User: How does a binder grip a site where greasy side chains lie among lysines and a glutamate? The target is a nucleotidyltransferase from Candidatus Shapirobacteria, and the binder is a nanobody.

Target: MYNGDRKVSKKDLIIAKEYLLWLKKNGVRFNKGYIFGSRAKGTARKDSDLDICIVSDDFGKDLHDQRVELMNLSMKISDIIEPHPMTTVDFNDKYNTLAYEVKKWGVVV

Starting nanobody: QVQLVETGGGLVQAGGSLRLSCVASGGTSGILAMGWFRQAPGKERDFVAGIFWLTGGTYYQDSVKGRFTISRDNAKNTVYLQMNSLKPEDTAVYYCKADVGEGFTVQSAYDVWGRGTLVTVSS

Structure prediction before any mutation:
Amino acid sequence: MYNGDRKVSKKDLIIAKEYLLWLKKNGVRFNKGYIFGSRAKGTARKDSDLDICIVSDDFGKDLHDQRVELMNLSMKISDIIEPHPMTTVDFNDKYNTLAYEVKKWGVVV
Amino acid sequence: QVQLVETGGGLVQAGGSLRLSCVASGGTSGILAMGWFRQAPGKERDFVAGIFWLTGGTYYQDSVKGRFTISRDNAKNTVYLQMNSLKPEDTAVYYCKADVGEGFTVQSAYDVWGRGTLVTVSS
């Protein structure tokens, strides 16, 4: 259970929860979602993206198509959302740079 | 703890309009989305329309697009369903639903349902 510093604004947390709820309603199965990047580190500016990593066993060999689907779904919620799909295998790969950043700084949603 | 109360149902002729209201009370701070479902006699409860509480995005069952409009008044904790160009097949008990996510993650979100309001569309 992640309980890191409270760097994510309450508004950003709710936006991310609404997005992940929308993913569920559209049949996207995932294990966990994380806010990461500048909004998780506390260095975000007003115009920063809301970076959200979505970890799923169901994401497969064509992450490009999955990223496109996730971007299309984000339009229902907010245009600041930048989704990052990741397989569970890649999330657990110690040499994966994105996974390292999400594990170090990410806020689970 | 969240409680939902629907009003506005009734009898209306085909082609007519009705406006449903759903007021949320109790611990409403965790509401992520609200929406409407309907159940016709002998049928399963089907989705009609929904709205995200903070960001305001709306989504509809295809058969009601262009005829029904969902809206919200956050100050009154109320969601509305404006139903126009009603057809006999719209006859159903309409239920308000809230998706509540006060928990640690979105995976712990749960549903709250109202008691329903009957809409009858006569030919």
């Amino acid at each position: 259970m992640y309980n890191g510093d409270r760097k994510v604004s309450k508004k950003d947390l709710i936006i991310a929860k609404e997005y992940l709820l929308w993913l569920k309603k559209n049949g996207v199965r995932f294990n966990k979602g994380y806010i990461f990047g500048s909004r998780a580190k506390g260095t975000a500016r007003k115009d920063s993206d809301l970076d959200i990593c979505i970890v799923s066993d169901d994401f497969g060999k064509d992450l490009h198509d999955q990223r496109v689907e996730l971007m299309n779904l984000s339009m229902k919620i907010s245009d600041i959302i930048e989704p990052h799909p990741m397989t569970t295998v890649d999330f657990n790969d110690k040499y994966n740079t994105l996974a390292y950043e999400v594990k170090k700084w990410g806020v689970v949603v | 703890q969240v409680q939902l109360v629907e009003t506005g149902g009734g009898l209306v002729q085909a082609g007519g309009s009705l406006r449903l209201s759903c007021v949320a009370s109790g611990g409403t701070s965790g509401i992520l989305a609200m929406g409407w479902f309907r159940q016709a006699p002998g049928k399963e409860r089907d989705f009609v329309a929904g709205i995200f509480w903070l960001t305001g995005g709306t989504y509809y069952q295809d058969s009601v697009k262009g005829r029904f409009t969902i809206s919200r008044d956050n100050a009154k904790n109320t969601v509305y369903l404006q139903m126009n160009s009603l057809k006999p097949e719209d006859t159903a008990v309409y239920y308000c639903k809230a998706d509540v996510g006060e928990g640690f993650t979105v995976q712990s979100a749960y549903d709250v349902w109202g008691r329903g309001t009957l809409v009858t569309v006569s030919s």

Expert: In principle, by covering the nonpolar surface while leaving each charge a partner or access to water. The structures and binding effects that follow, however believable, are computed rather than measured. Numbering runs sequentially along each chain, without an antibody scheme. Every swap is in the nanobody, and each variant is compared with the parent, the best design so far.

User: Is isoleucine in place of Phe52 expected to enhance or reduce affinity?

Expert: It is expected to reduce it sharply. This CDR2 ring rests against target Glu18, Leu21, Trp22 and Ile77. With isoleucine no reliable binding arrangement emerges, suggesting that the ring's shape matters.

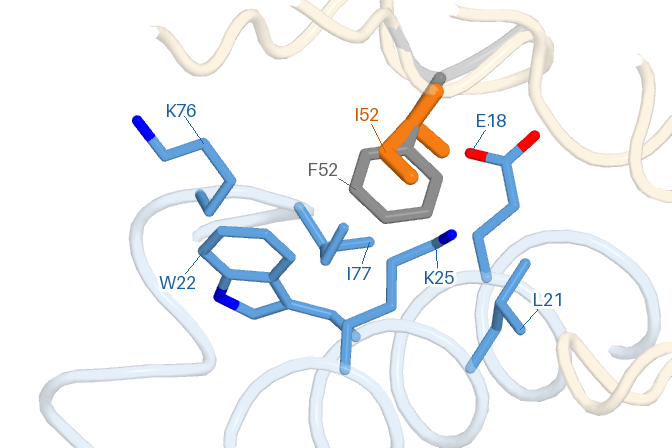
Isoleucine (orange) in place of Phe52 (gray), overlaid on the parent's pose, with target Glu18, Leu21, Trp22 and Ile77 (blue). These views use one predicted model apiece and draw its polar contacts as dashes; the description keeps to bonds found in a majority of the models.

User: With isoleucine in place of Gln107, is binding tightened or loosened?

Expert: Loosened, the prediction says. In CDR3, glutamine touches target Phe30 and hydrogen-bonds to its backbone. Isoleucine meets target Phe30 and Asn31, but its hydrocarbon side chain cannot make that bond.

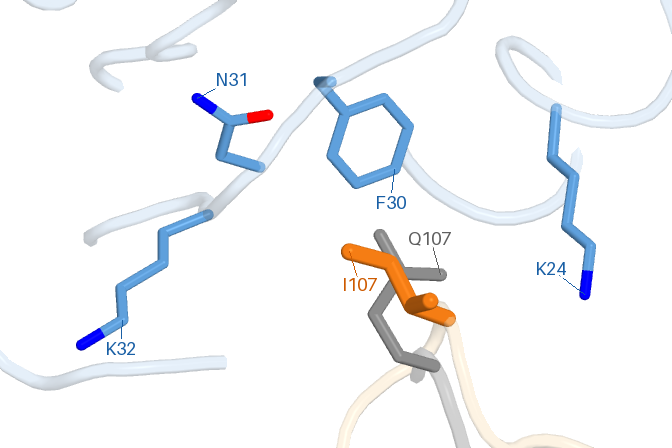
Isoleucine in place of Gln107, with target Phe30 and Asn31.

User: Does phenylalanine in place of Ala33 cost any binding?

Expert: Yes, much predicted binding is lost. This CDR1 alanine grazes target Leu21, whereas phenylalanine lies against target Lys25. The ring may be too bulky here.

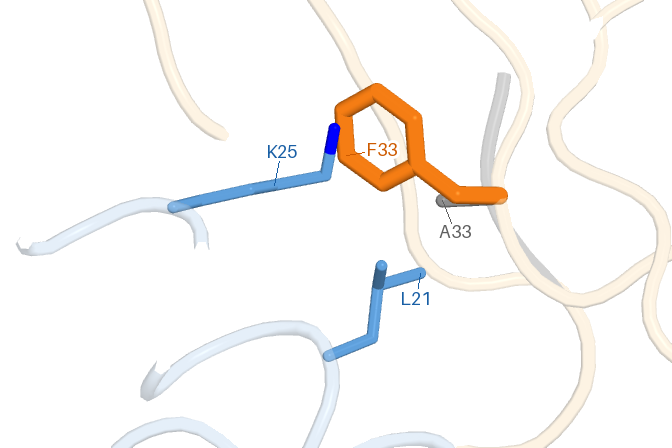
Phenylalanine in place of Ala33, with target Leu21 and Lys25.

User: Would isoleucine in place of both Ala33 and Val106, with phenylalanine in place of Tyr59, help or hurt?

Expert: Hurt, as modelled. Ile33 reaches target Leu21 and Lys25, and Ile106 adds target Lys17 and Lys24. However, Phe59 loses target Lys25, binder positions 52 and 106 leave target Leu21, and Gln107 loses its hydrogen bond. The blame cannot be divided.

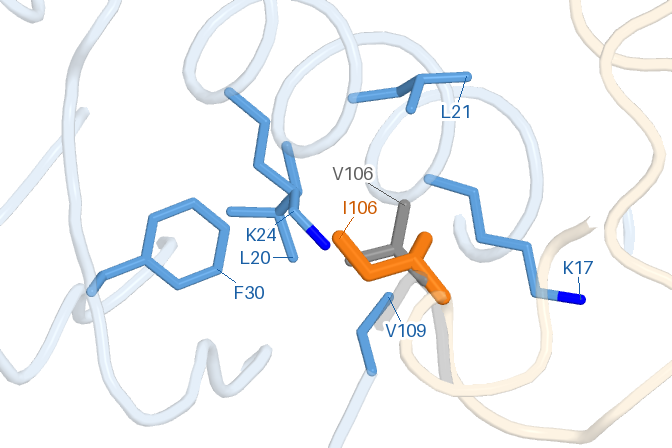
Isoleucine in place of Val106, with target Lys17, Leu20, Lys24 and Phe30.

User: Does arginine in place of Trp53 make a weaker binder?

Expert: No, a stronger one is predicted, and it becomes the parent. Either side chain at this CDR2 position only brushes target Glu18. Charge attraction might contribute, but the contacts don't explain the gain.

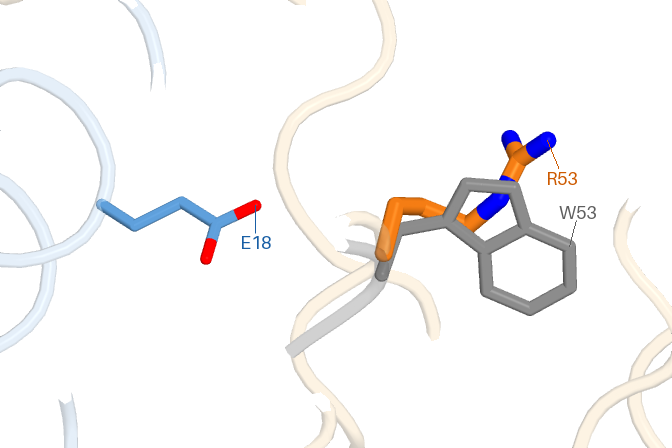
Arginine in place of Trp53, with target Glu18.

User: Should leucine in place of Thr105, tyrosine in place of Val106 and tryptophan in place of Gln107 enhance or reduce affinity?

Expert: They are expected to do neither, so the parent stays. Leu105 eases off target Val109, and Tyr106 turns to target Lys32. Trp107 gives up target Phe30 but takes over target Leu20 and Leu21 from position 106, perhaps compensating.

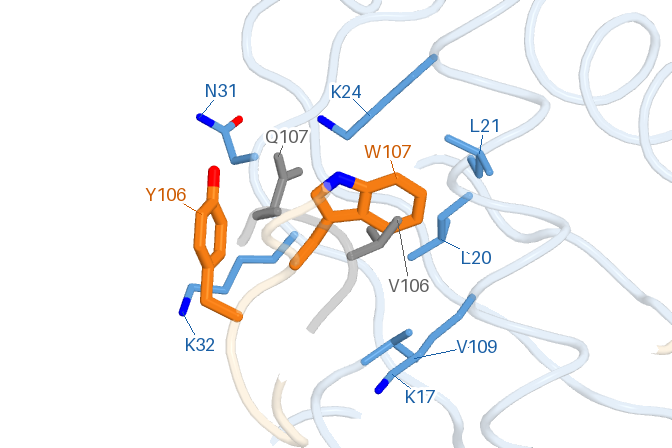
Tryptophan in place of Gln107 and tyrosine in place of Val106, with target Leu20, Leu21 and Lys32.

User: With arginine in place of Phe52 and leucine in place of both Asp99 and Thr105, does binding tighten or loosen?

Expert: It is predicted to loosen greatly, with no convincing complex. Removing both the aromatic ring and Asp99's salt bridge to target Lys25 is a plausible cause.

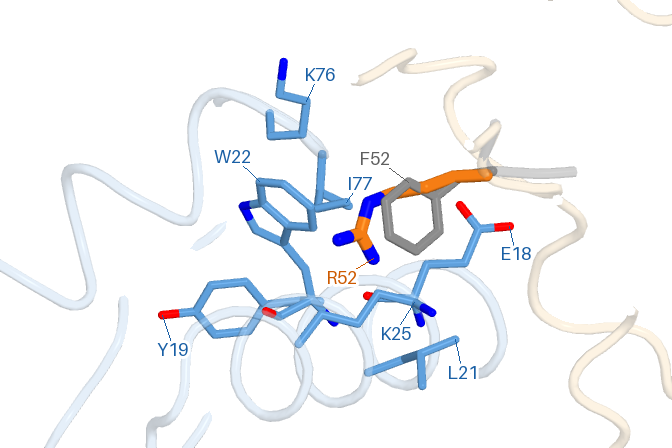
Arginine in place of Phe52, overlaid on the parent's pose, with target Glu18, Leu21 and Trp22.

User: Do alanine in place of Leu32, tyrosine in place of Thr105 and leucine in place of Val106 cost anything?

Expert: Yes, computed binding falls steeply, and the nanobody's placement becomes uncertain. In the parent, Leu32 of CDR1 covers target Lys17 and Leu21. Alanine is probably too short for that, though the other swaps may contribute.

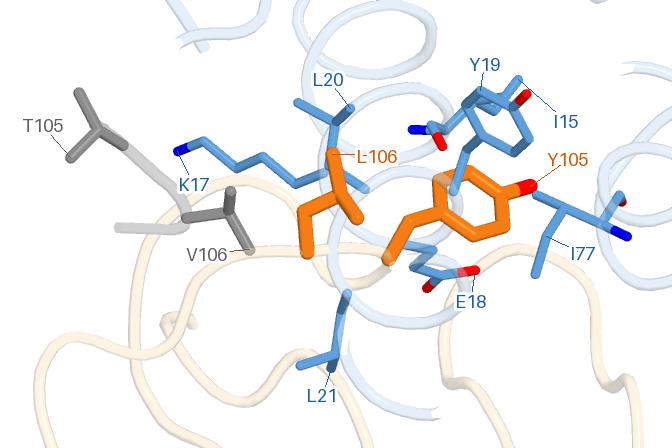
Leucine in place of Val106 and tyrosine in place of Thr105, overlaid on the parent's pose, with target Lys17, Leu20 and Leu21.

User: Would aspartate in place of Thr105 and valine in place of Ala109 help or hurt?

Expert: Help, by prediction, and both carry forward. Position 105 trades contact with target Val109 for a salt bridge to target Lys32, while the binder's new Val109 just reaches target Leu21. The charge pair is an appealing explanation, but neither swap appears alone.

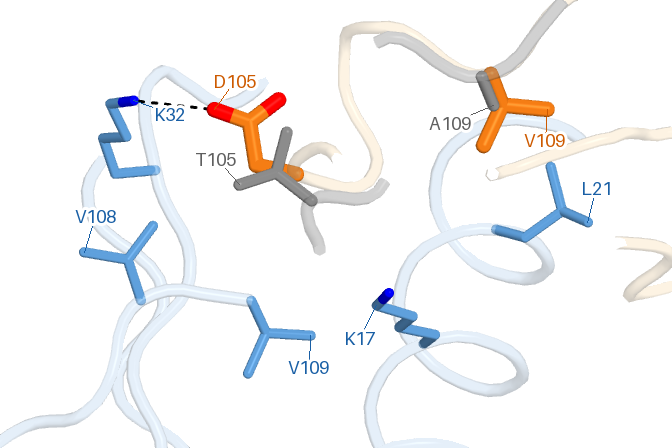
Aspartate in place of Thr105 and valine in place of Ala109, with target Leu21, Lys32 and Val109.

User: Do tryptophan in place of Phe52, phenylalanine in place of Asp99 and tyrosine in place of Phe104 weaken binding?

Expert: Yes, modelled binding is far weaker, without a dependable pose. Phe104 has no consistent target contact in the parent, so crowding at position 52 or losing Asp99's salt bridge seems the likelier cause.

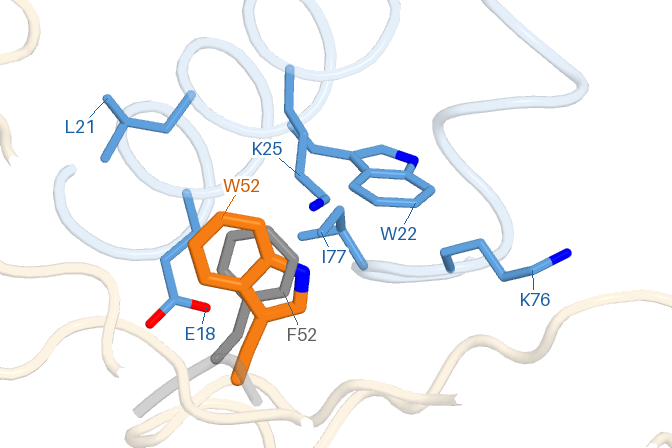
Tryptophan in place of Phe52, with target Leu21, Trp22 and Ile77.

User: Are proline in place of Leu54 and lysine in place of Gly101 affinity-enhancing or affinity-reducing?

Expert: Expected to be strongly reducing, with no settled complex. Leu54 touches target Ile14, and its backbone hydrogen-bonds to target Glu18. Proline lacks the amide hydrogen for such a bond, and Lys101 might repel nearby target Lys17.

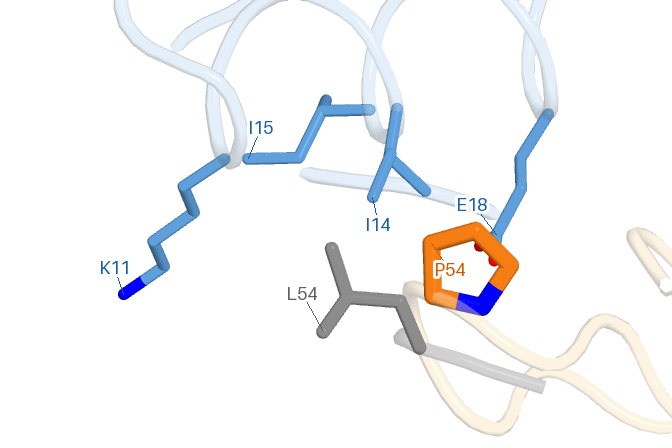
Proline in place of Leu54, overlaid on the parent's pose, with target Ile14 and Glu18.

User: With glutamine in place of Leu32, is binding tightened or loosened?

Expert: Much loosened, as computed. Glutamine keeps target Lys17 but loses target Leu21. Asp105's salt bridge also disappears, despite new CDR3 contacts with target Leu13 and Lys17. A polar amide is probably a poor cover for a leucine.

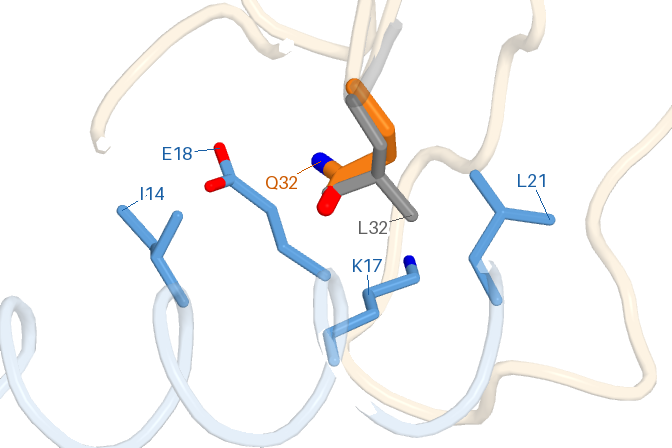
Glutamine in place of Leu32, with target Lys17 and Leu21.

User: Do tryptophan in place of Leu32 and tyrosine in place of Leu54 cost any binding?

Expert: Yes, a loss is predicted. Both rings contact target Ile14 and Glu18, and Tyr54 keeps the backbone hydrogen bond. Yet Trp32 misses target Leu21 and Asp105's salt bridge breaks, which the added bulk apparently cannot offset.

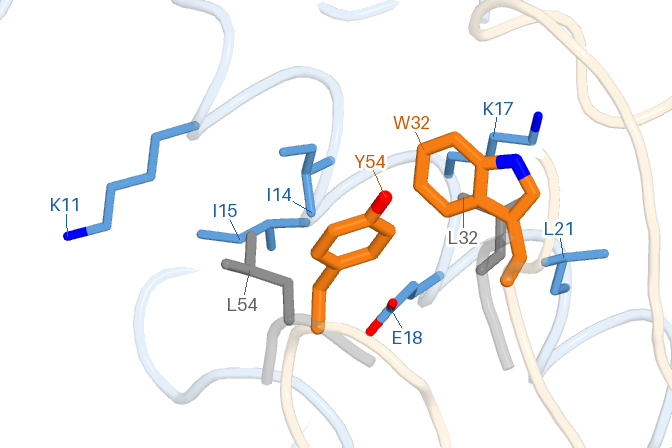
Tryptophan in place of Leu32 and tyrosine in place of Leu54, with target Ile14, Lys17 and Glu18.

User: Would lysine in place of Thr55 and phenylalanine in place of the binder's Val109 help or hurt?

Expert: Hurt badly, by prediction. Thr55 hydrogen-bonds to target Glu18 through backbone and side chain; lysine hardly reaches it, despite its opposite charge. Phe109 settles on target Lys17 and Leu21, but Val106 loses that leucine and Gln107 its bond to target Phe30. Either swap could be responsible.

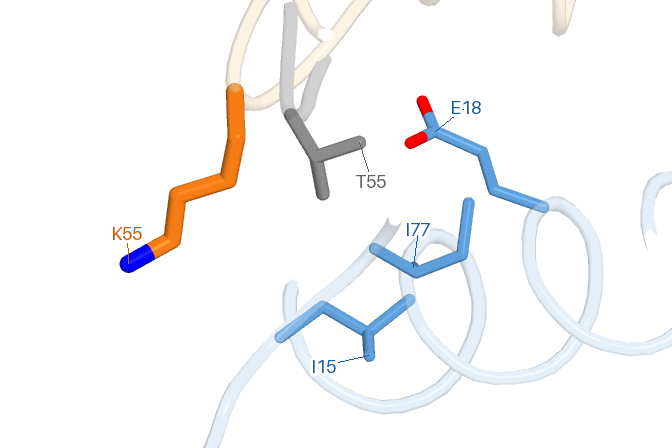
Lysine in place of Thr55, with target Glu18 and Ile77.

User: Do serine in place of Gly30, asparagine in place of Gly101 and isoleucine in place of Val106 make a weaker binder?

Expert: No, a stronger one as modelled, and all three join the parent. Asn101 hydrogen-bonds to target Lys17, which glycine only skims. Ile106 exchanges target Leu21 for target Lys17 and Val109, while the binder's Val109 closes onto that leucine. Ser30 makes no lasting contact. No single swap can claim the gain.

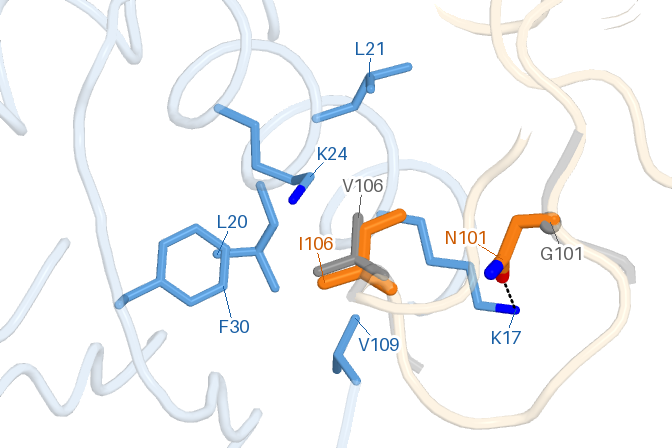
Isoleucine in place of Val106 and asparagine in place of Gly101, with target Lys17, Leu20 and Phe30.

User: Should valine in place of Tyr59, with methionine in place of both Phe104 and Asp105, enhance or reduce affinity?

Expert: A large reduction is expected, and no trustworthy pose appears. The swaps remove the ring lying on target Trp22 and Lys25 and the charge paired with target Lys32. Both may matter.

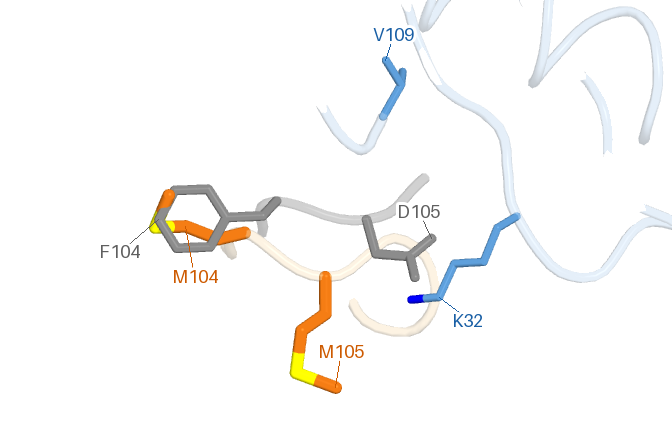
Methionine in place of Phe104 and Asp105, overlaid on the parent's pose, with target Lys32 and Val109.

User: With asparagine in place of Leu32, does binding tighten or loosen?

Expert: Predicted binding loosens drastically, leaving no clear docking position. Like glutamine, asparagine presumably offers too little nonpolar surface for target Leu21.

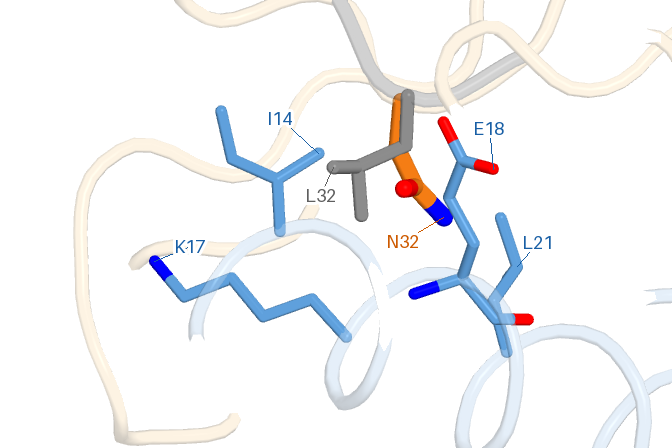
Asparagine in place of Leu32, overlaid on the parent's pose, with target Lys17 and Leu21.

User: Do arginine in place of Tyr59, asparagine in place of Asp99 and aspartate in place of Gln107 cost anything?

Expert: Yes, a great deal of computed binding. Arg59 loses target Lys25, and Asn99 offers that lysine a hydrogen bond instead of a salt bridge. Asp107 pairs with target Lys32 but forfeits hydrogen bonds to target Lys24 and Phe30. Their separate costs are unknown.

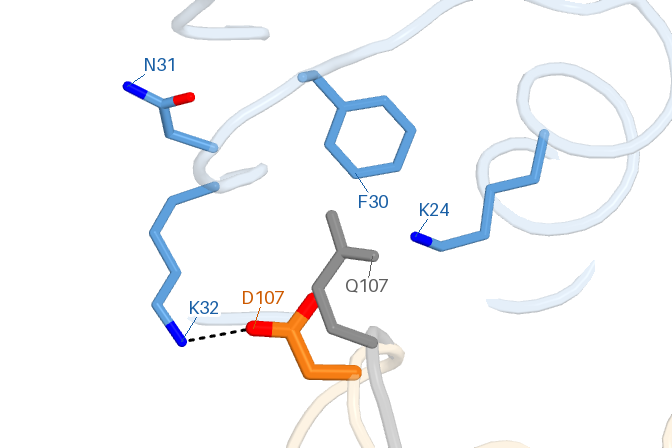
Aspartate in place of Gln107, with target Lys24, Phe30 and Lys32.

User: Which design comes out best?

Expert: The one carrying Ser30, Arg53, Asn101, Asp105, Ile106 and Val109, predicted to bind far better than the start: QVQLVETGGGLVQAGGSLRLSCVASGGTSSILAMGWFRQAPGKERDFVAGIFRLTGGTYYQDSVKGRFTISRDNAKNTVYLQMNSLKPEDTAVYYCKADVNEGFDIQSVYDVWGRGTLVTVSS

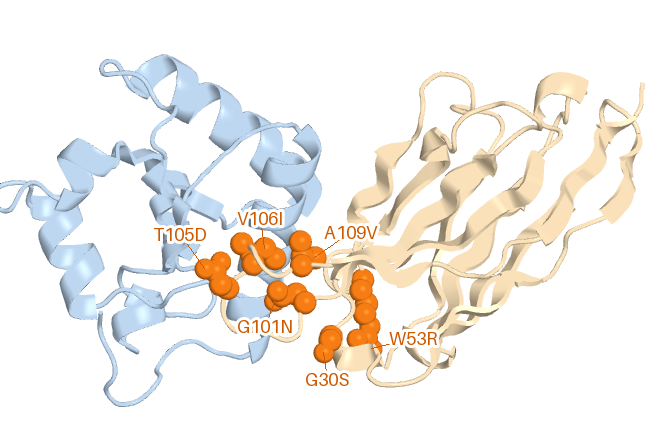
The final complex, with the target pale blue, the nanobody pale orange and its changed side chains as orange spheres.

User: What does this target want from a binder?

Expert: The predictions favor fitted nonpolar cover for the helix around target Leu21 and Trp22. Single swaps support leucine at binder position 32, phenylalanine at 52 and a small residue at 33. Tyr59 and aliphatic side chains at binder positions 106 and 109 extend that cover, though their evidence comes from combined swaps.

Around it, they favor polar partners: Thr55 and the Leu54 backbone for target Glu18, Asp99 for target Lys25, Asn101 for target Lys17, Asp105 for target Lys32, and Gln107 for the backbone of target Phe30. Of these, only Gln107 is tested alone. Arginine at 53 is also favored, for unclear reasons.

They disfavor polar amides at 32, a bulky ring at 33, replacing the ring at 52, and buying extra packing at the expense of existing hydrogen bonds or salt bridges.